# Antibody mutations at the surface of a Clostridium tagluense acyl carrier-related protein

The target was a peptide maturation system acyl carrier-related protein from Clostridium tagluense, possibly a single domain of it. The site was a largely helical, polar surface flanked by loops, and the binder was an antibody Fv. All structures and binding effects were computed, not measured, and may be mistaken.

Target sequence: MNLKRKSENMINTENILVEIFLKRANINFKDNFQLKKENLLGSKINIPVRELVLALFDVQEKFSISISSEILLSGKFNTFNNINNIVSVAINDKESC

Starting design: VH: QVQLVQSGAEVKKPGSSVKVSCKASGYDITRYNMHWVRQAPGQGLEWMGWIYQKYGTIQYNEKFKGRVTITADKSTSTAYMELSSLRSEDTAVYYCARNFNGTRYWGQGTTVTVSS VL: DIQMTQSPSSLSASVGDRVTITCKASQNVFNRVAWYQQKPGKAPKSLISSASKLQSGVPSRFSGSGSGTDFTLTISSLQPEDFATYFCQQLWEMPFTFGQGTKVEIK

The predicted pose of the binder on its target:
């Protein structure tokens, strides 16, 4: 195994989100990058509301974060790109223990 | 005490690359976020991207997509920012900065001059 | 991208003056605004995070306020060491954009 392949396998926020939405939306956003800006409940993706709620819990659990009601009421938990931003900002705020 | 010490000034030709280093002391660089920010002469500050290695997070400003690479090496306690395909408008002072509990530690800056 | 618009771009003030600098975001950034001080040839220094949280080691004459789109940095009694350029930054949405800066000069 060479150094390039090892570097390519580093876990990051986006890869974790790709796995979550493969499970919840049956869409691989790595392969369908043009859909990252589309509303998850919109006609192009159209996941059930139940699955979006479950994705919210998966995200909070997987990243050990809490997404505030203020953010949820803003409507920003709605596209892959917006969710990636929410998670990245929440991770940026974390302190090491 | 936390200290960020950056590599020295560089003069580069258009089309080349630069790799700026930021050596951290006083903490484990993989356990905190590290941001890269630049400032062109007489201009404001521009966010380039960040790394938080503990969480496997690397994010870039899309303005620099494909040209910027941010890395960190725990064994040398050094973060790096590499900018490729340099243009004259990339002439700037480049800073590394760490957020900690709302406080940000800054490197002293690295001047990169891109001229023909 | 979220635009951060500072005003004024520069101001002249005397020691002891109350100085107010504003920053307006092009969309709601909640309280996720930081303020920085920068002196010529030096790296920026963090003053305020989360719109109003004073950073460790920053004098209490500095304060921040605002939420949503309108934010204010106030220096209650300007001191000689406060002549610098001040920047706001939003930390709500990547890219984390800065205001253009406000230069505070001695009168």
């Amino acid at each position: 195994m060479n150094l390039k392949r090892k570097s390519e396998n580093m876990i990051n926020t986006e890869n974790i989100l790709v796995e979550i939405f493969l499970k919840r939306a049956n869409i691989n956003f790595k392969d369908n990058f043009q859909l990252k800006k589309e509303n998850l409940l919109g006609s192009k993706i159209n996941i059930p509301v139940r699955e979006l709620v479950l994705a919210l819990f998966d995200v909070q659990e997987k990243f050990s974060i809490s997404i505030s009601s203020e953010i949820l009421l803003s409507g920003k938990f709605n596209t892959f790109n917006n969710i990636n931003n929410i998670v990245s900002v929440a991770i940026n705020d974390k302190e090491s223990c | 005490q936390v200290q960020l010490v950056q590599s020295g000034a560089e003069v580069k030709k258009p089309g080349s690359s630069v790799k700026v280093s930021c050596k951290a002391s006083g903490y484990d660089i993989t356990r905190y976020n590290m941001h890269w920010v630049r400032q062109a002469p007489g201009q404001g500050l521009e966010w380039m991207g960040w790394i938080y290695q503990k969480y496997g997070t690397i994010q870039y400003n899309e303005k620099f997509k494909g040209r910027v690479t941010i890395t960190a090496d725990k064994s040398t306690s050094t973060a790096y920012m590499e900018l490729s395909s340099l243009r004259s408008e990339d002439t700037a002072v480049y800073y590394c900065a760490r957020n900690f509990n709302g406080t940000r530690y800054w490197g002293q800056g690295t001047t990169v001059t891109v001229s023909s | 991208d979220i635009q951060m618009t500072q005003s004024p771009s520069s101001l002249s003030a005397s020691v002891g003056d109350r100085v107010t600098i504003t920053c307006k975001a092009s969309q709601n950034v909640f309280n996720r605004v930081a303020w920085y001080q920068q002196k010529p040839g030096k790296a920026p220094k963090s003053l305020i995070s989360s719109a109003s949280k004073l950073q460790s080691g920053v004098p209490s004459r500095f304060s921040g306020s605002g939420s949503g789109t309108d934010f204010t940095l106030t220096i209650s009694s300007l001191q000689p060491e406060d002549f610098a350029t001040y920047f706001c930054q939003q930390l709500w949405e990547m890219p984390f954009t800065f205001g253009q800066g406000t230069k505070v000069e001695i009168k």

Residues were numbered sequentially along each chain, not by an antibody numbering scheme. Initially, the heavy chain met the target around Asn12 and Thr13 and along its C-terminal stretch from Ser88 onward. The light chain reached target residues including Glu70, Ile71, Lys76, Asn85, Val89 and Asp93.

## Round 1: heavy-chain Asn101Lys and light-chain Phe30Gly

Heavy-chain Asn101, in CDR-H3, rested against target Glu95, and light-chain Phe30, in CDR-L1, against target Glu70 and Ser74. Predicted binding after these mutations was far better than that of the starting design, and both were carried forward.

The new lysine only grazed target Cys97, and the glycine target Glu70. The pose shifted, bringing light-chain Trp92 against target Glu70 but costing its backbone hydrogen bond to target Asn85. Removing a bulky ring may have let the antibody settle differently, though neither mutation could be credited alone.

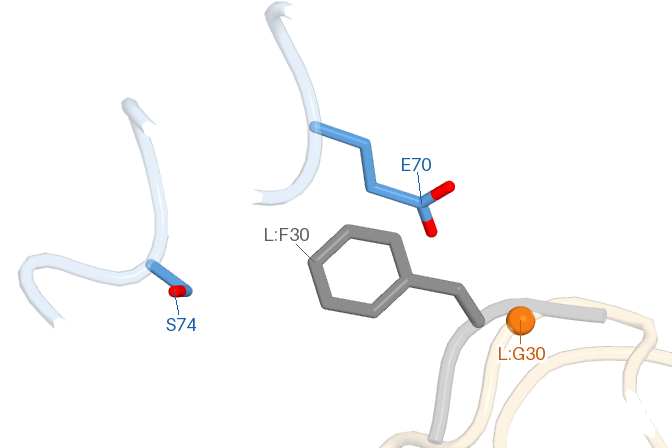
Light-chain Phe30Gly near target Glu70 and Ser74, with the old side chain gray, the new one orange and target residues blue. Dashes in these pictures mark polar contacts in a single prediction; some don't hold up in repeat predictions, and the text doesn't count them.

## Round 2: heavy-chain Tyr55His and Gly56Asn

In CDR-H2, heavy-chain Tyr55 lay against target Ile91 and Lys94, while Gly56 formed a backbone hydrogen bond with target Asn12. The computed call for this pair was far worse, and it was dropped.

Histidine kept the tyrosine's partners, but the asparagine backbone bonded to target Ile11 instead. The pose moved, and heavy-chain Gln59 replaced Thr57 as the hydrogen-bond partner of target Thr13. In this setting, the rearranged loop may have fitted less well.

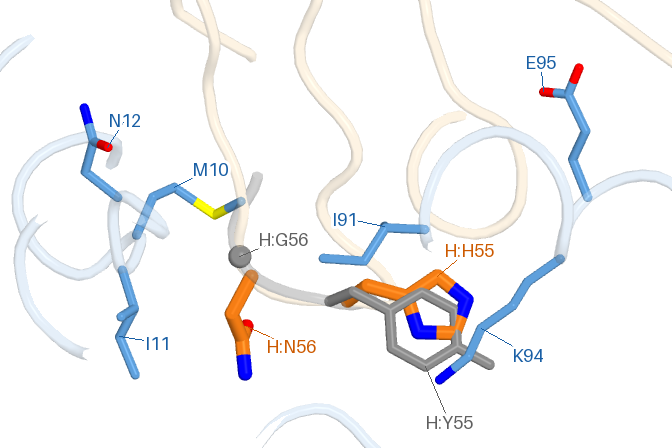
Heavy-chain Tyr55His and Gly56Asn with target Met10, Ile11, Asn12, Ile91, Lys94 and Glu95.

## Round 3: heavy-chain Gly56Asn and light-chain Met94Phe

Heavy-chain Gly56 bonded to the target Asn12 backbone. Light-chain Met94, in CDR-L3, touched target Asn85 and Ser88 and hydrogen-bonded to Asn85 through its backbone. After these mutations, the binder was predicted to bind far more loosely, and neither was kept.

Phenylalanine preserved the methionine's contacts. The asparagine again bonded to target Ile11, and heavy-chain Thr57 lost its hydrogen bond to target Thr13. That recurring loss may have mattered, despite new heavy-chain contacts with target Met10.

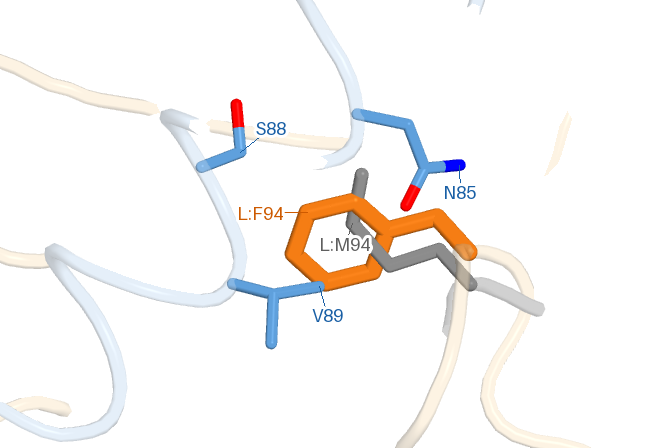
Light-chain Met94Phe with target Asn85, Ser88 and Val89.

## Round 4: heavy-chain Lys101Asn and light-chain Phe96Tyr

Heavy-chain Lys101 lightly touched target Cys97, and light-chain Phe96, in CDR-L3, sat against target Val89. The mutations were expected to weaken binding greatly and were discarded.

The complex could not be modelled reliably, so new contacts were unknown. A tyrosine hydroxyl might be costly to bury beside valine, but the return to asparagine could also have contributed.

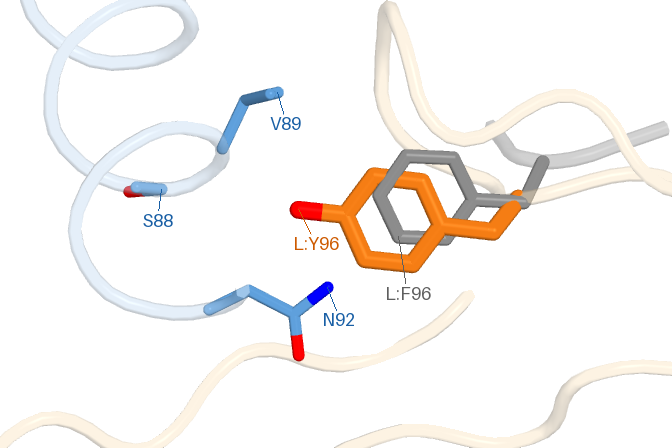
Light-chain Phe96Tyr with target Ser88, Val89 and Asn92.

## Round 5: heavy-chain Lys54Ser and light-chain Met94Phe

Heavy-chain Lys54, in CDR-H2, had no consistent target contact, whereas light-chain Met94 met target Asn85 and Ser88. Predicted binding was far worse than that of the best design so far, which was retained.

Serine likewise found no steady partner. Phenylalanine kept the backbone bond to target Asn85 but no longer nestled against that residue, and the pose shifted. A rigid ring may suit this polar helix face less well than flexible methionine.

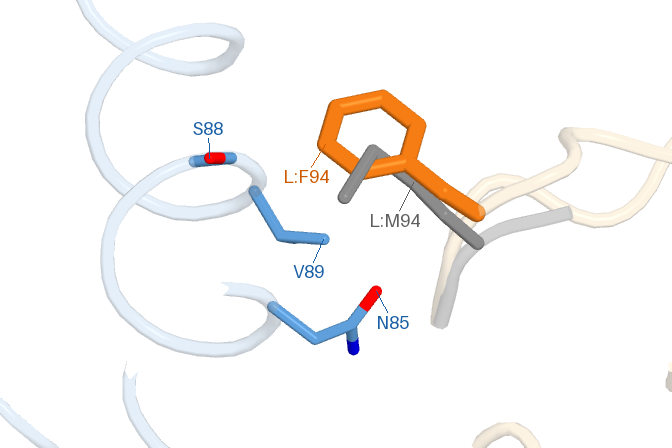
Light-chain Met94Phe beside target Asn85, Ser88 and Val89.

## Round 6: light-chain Leu91Val and Trp92Val

In CDR-L3, light-chain Leu91 brushed target Val89, and Trp92 covered target Glu70 and Ile71. The computed verdict was far worse, and both mutations were set aside.

Each valine only skimmed target Val89, and the pose changed. The likeliest cause was loss of the broad indole surface over target Ile71, which a short branched side chain could not replace.

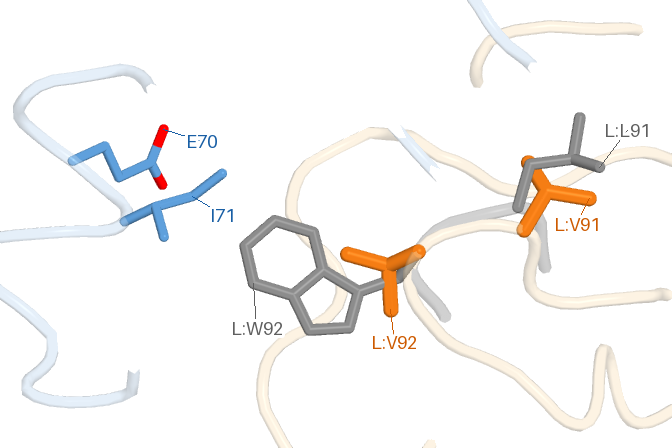
Light-chain Trp92Val and Leu91Val with target Glu70 and Ile71.

## Round 7: heavy-chain Thr57Asn and light-chain Arg32Lys

Heavy-chain Thr57, in CDR-H2, hydrogen-bonded to target Thr13, and light-chain Arg32, in CDR-L1, formed a salt bridge with target Asp93. With these mutations, the binder was predicted to bind more tightly, and it became the best design so far.

Lysine preserved the salt bridge, while asparagine hydrogen-bonded to both target Thr13 and Ser88. In the shifted pose, heavy-chain Tyr52 and Tyr55 reached target Glu95, although hydrogen bonds to target Asn92 and Lys94 were lost. An amide linking two parts of the target plausibly helped, but it was not tested alone.

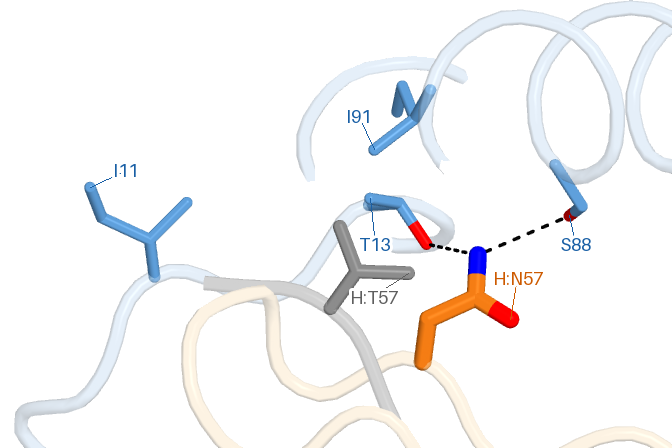
Heavy-chain Thr57Asn with target Ile11, Thr13, Ser88 and Ile91.

## Round 8: heavy-chain Gly56Asn and light-chain Met94Phe

Heavy-chain Gly56 now only grazed target Ile11, Asn12 and Thr13, and light-chain Met94 held target Asn85 through packing and a backbone bond. The pair was expected to weaken binding sharply and was not adopted.

Asparagine leaned on target Asn12. Phenylalanine spread across target Asn85, Ser88 and Val89 but lost the backbone bond. Hydrogen bonds from heavy-chain Gln59 to target Asn84 and from light-chain Gln27 to target Lys76 also disappeared, suggesting that added bulk disturbed nearby polar contacts.

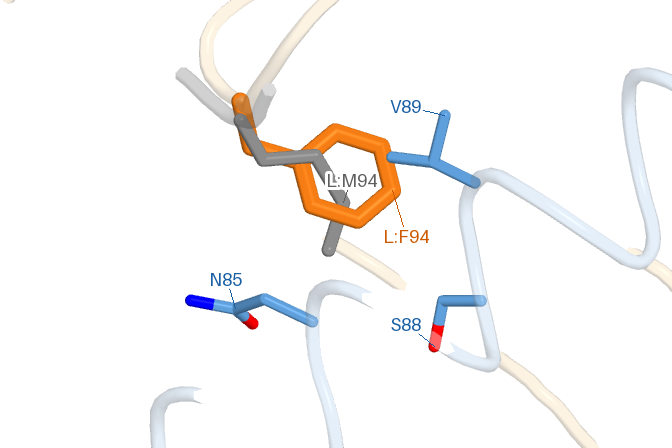
Light-chain Met94Phe near target Asn85, Ser88 and Val89.

## Round 9: heavy-chain Tyr55His and light-chain Met94Phe

Heavy-chain Tyr55 touched target Ile91, hydrogen-bonded to target Glu95 and paired with the target Thr13 backbone. Light-chain Met94 engaged target Asn85. Modelled binding was far worse than that of the best design so far, so neither mutation was kept.

Histidine retained the tyrosine's contacts, and phenylalanine kept the backbone bond while extending to target Ser88 and Val89. Heavy-chain Gln59, however, lost its bond to target Asn84 and its packing with target Ser88, perhaps crowded by the phenylalanine.

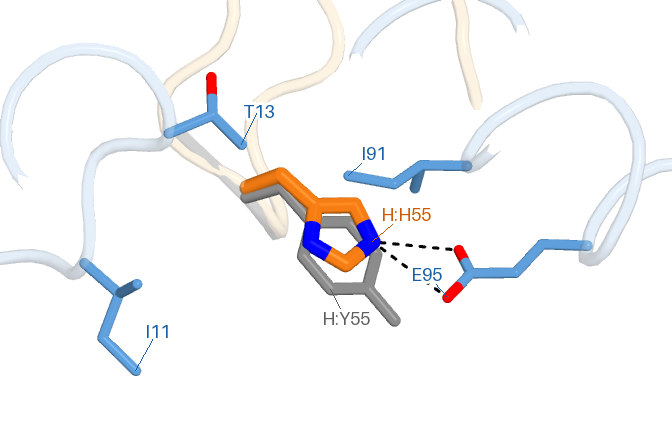
Heavy-chain Tyr55His with target Ile11, Thr13, Ile91 and Glu95.

## Round 10: heavy-chain Arg104Pro and light-chain Met94Phe

Heavy-chain Arg104, in CDR-H3, had no steady target partner, and light-chain Met94 lay against target Asn85. The predicted call was far worse, and the pair was dropped.

Proline made no lasting contact either. Phenylalanine again covered target Asn85, Ser88 and Val89, while the pose shifted and hydrogen bonds to target Lys76, Asn84 and Asn85 were lost. This echoed round 8, although proline could also have distorted its loop.

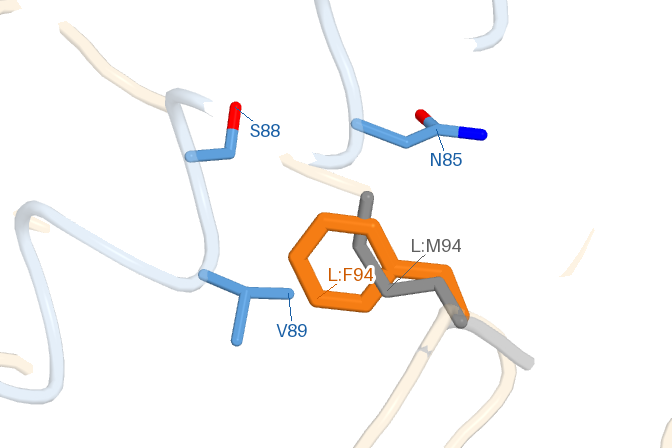
Light-chain Met94Phe alongside target Asn85, Ser88 and Val89.

## Round 11: heavy-chain Asp28Gly and Gln53Ala

Neither heavy-chain Asp28, in CDR-H1, nor Gln53, in CDR-H2, consistently touched the target. After the mutations, the binder was predicted to bind more loosely, and they were discarded.

The replacements also made no steady contact, so the contacts did not explain the result.

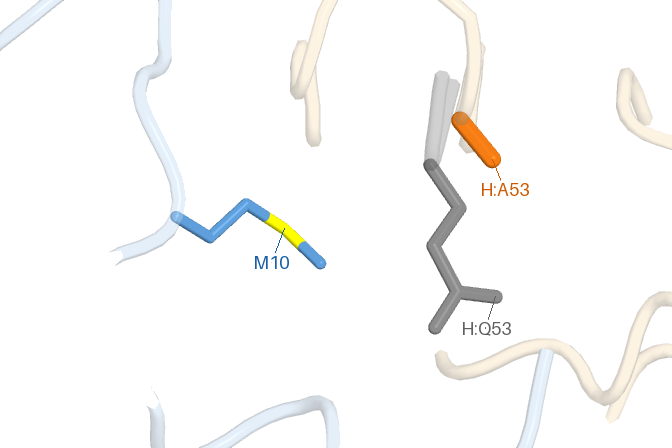
Heavy-chain Gln53Ala with target Met10.

## Round 12: heavy-chain Tyr55His and Gly56Asn

Heavy-chain Tyr55 engaged target Thr13, Ile91 and Glu95, while Gly56 skirted target Ile11 through Thr13. The mutations were expected to leave binding about as it was, and the best design so far stood.

Histidine reproduced the tyrosine's contacts, and asparagine rested on target Asn12. Heavy-chain Tyr52 traded packing for a hydrogen bond to target Glu95, and Gln59 lost its bond to target Asn84, so that loss alone was apparently affordable. The contrast with round 2 suggested that this pair's effect depended on the surrounding residues and pose.

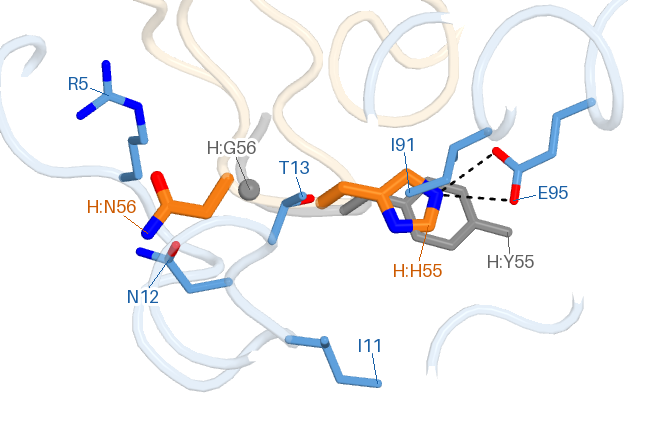
Heavy-chain Tyr55His and Gly56Asn with target Arg5, Ile11, Asn12, Thr13, Ile91 and Glu95.

## Round 13: heavy-chain Gln53Ala and light-chain Met94Phe

Heavy-chain Gln53 lacked a steady contact, and light-chain Met94 held target Asn85. Computed binding was far worse than that of the best design so far, and neither mutation was adopted.

Alanine gained no partner. Phenylalanine kept the backbone bond and reached target Ser88 and Val89, but hydrogen bonds to target Asn84 and Lys76 vanished. Although never isolated, Met94Phe accompanied a large predicted loss with every partner mutation, suggesting that the ring itself fitted poorly.

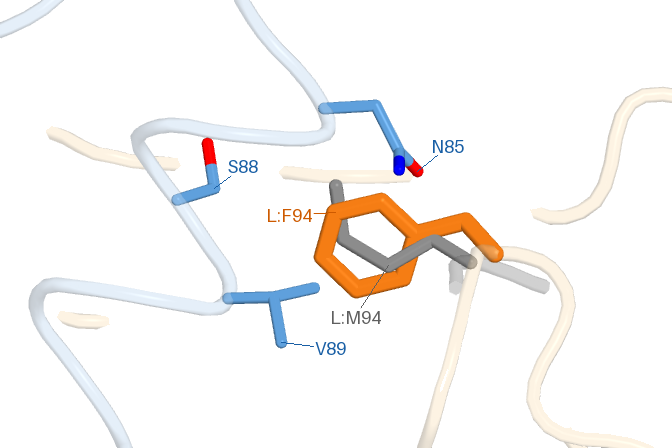
Light-chain Met94Phe next to target Asn85, Ser88 and Val89.

## Round 14: heavy-chain Asp28Gly and Lys54Ser

Heavy-chain Asp28 had no steady partner, but Lys54 by now formed a salt bridge with target Glu95. The modelled verdict was far worse, and both mutations were dropped.

Glycine made no steady contact, and serine hardly reached target Glu95. As the pose shifted, heavy-chain Tyr55 lost its bonds to target Thr13 and Glu95, and Asn33 its bond to target Asn92. Asp28Gly had accompanied a smaller decline in round 11, so the missing salt bridge probably contributed here.

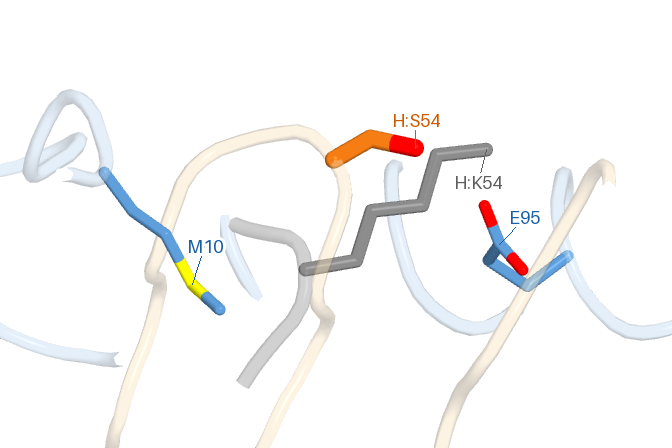
Heavy-chain Lys54Ser with target Met10 and Glu95.

## Round 15: heavy-chain Asn33Ser and Asn99Leu

Heavy-chain Asn33, in CDR-H1, hydrogen-bonded to target Asn92, while Asn99, in CDR-H3, had no steady contact. The mutated binder was predicted to bind much as before and was not carried forward.

Serine kept the hydrogen bond, and leucine found no partner. Heavy-chain Phe100 and Lys101 gained contact with target Asn92, while Tyr52 and Tyr55 released target Glu95. These changes may have offset each other.

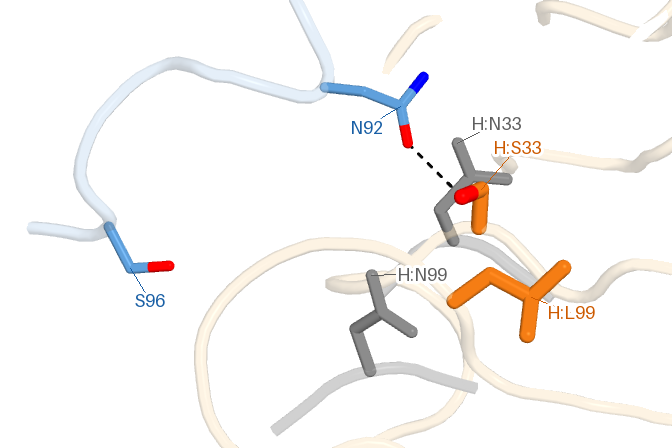
Heavy-chain Asn33Ser and Asn99Leu with target Asn92 and Ser96.

## The final design and the target's preferences

The best design overall came from round 7, combining heavy-chain Thr57Asn and Asn101Lys with light-chain Phe30Gly and Arg32Lys. Its interface was modelled with confidence, and its predicted binding was far better than at the start.

Final design: VH: QVQLVQSGAEVKKPGSSVKVSCKASGYDITRYNMHWVRQAPGQGLEWMGWIYQKYGNIQYNEKFKGRVTITADKSTSTAYMELSSLRSEDTAVYYCARNFKGTRYWGQGTTVTVSS VL: DIQMTQSPSSLSASVGDRVTITCKASQNVGNKVAWYQQKPGKAPKSLISSASKLQSGVPSRFSGSGSGTDFTLTISSLQPEDFATYFCQQLWEMPFTFGQGTKVEIK

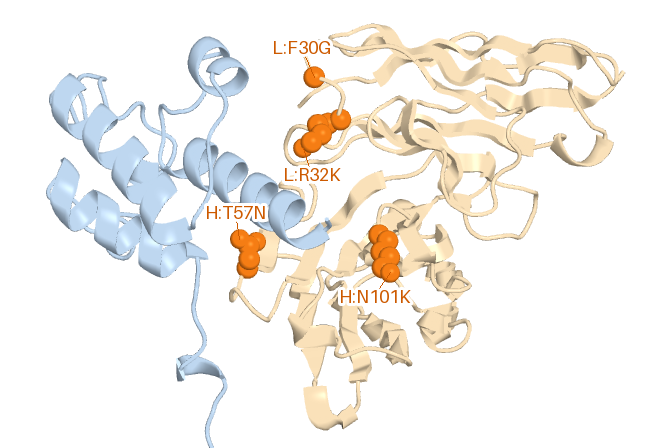
The final complex, with the target pale blue, the binder pale orange and side chains that differ from the start as orange spheres.

The predictions favored polar partners along the target's helical surface: heavy-chain Asn57 linking target Thr13 and Ser88, Gln59 bonding to target Asn84 and Ser88, and asparagine or serine at heavy-chain position 33 facing target Asn92. Complementary charges completed this network, with heavy-chain Lys54 opposite target Glu95, light-chain Lys32 opposite target Asp93, and light-chain Glu93 opposite target Lys76.

Aromatic side chains were favored at particular spots: light-chain Trp92 over target Glu70 and Ile71, light-chain Phe96 against target Val89, and heavy-chain Trp50, Tyr52 and Tyr55 along target Ser88 to Glu95. Elsewhere, the preferred designs had glycine at light-chain position 30 and flexible methionine at light-chain position 94.

With the caveat that every mutation was tested in a pair, the predictions argued most consistently against phenylalanine at light-chain position 94. They also disfavored shrinking light-chain Trp92, adding a hydroxyl to light-chain Phe96 and removing the charge of heavy-chain Lys54. Histidine and asparagine at heavy-chain positions 55 and 56 were at best neutral.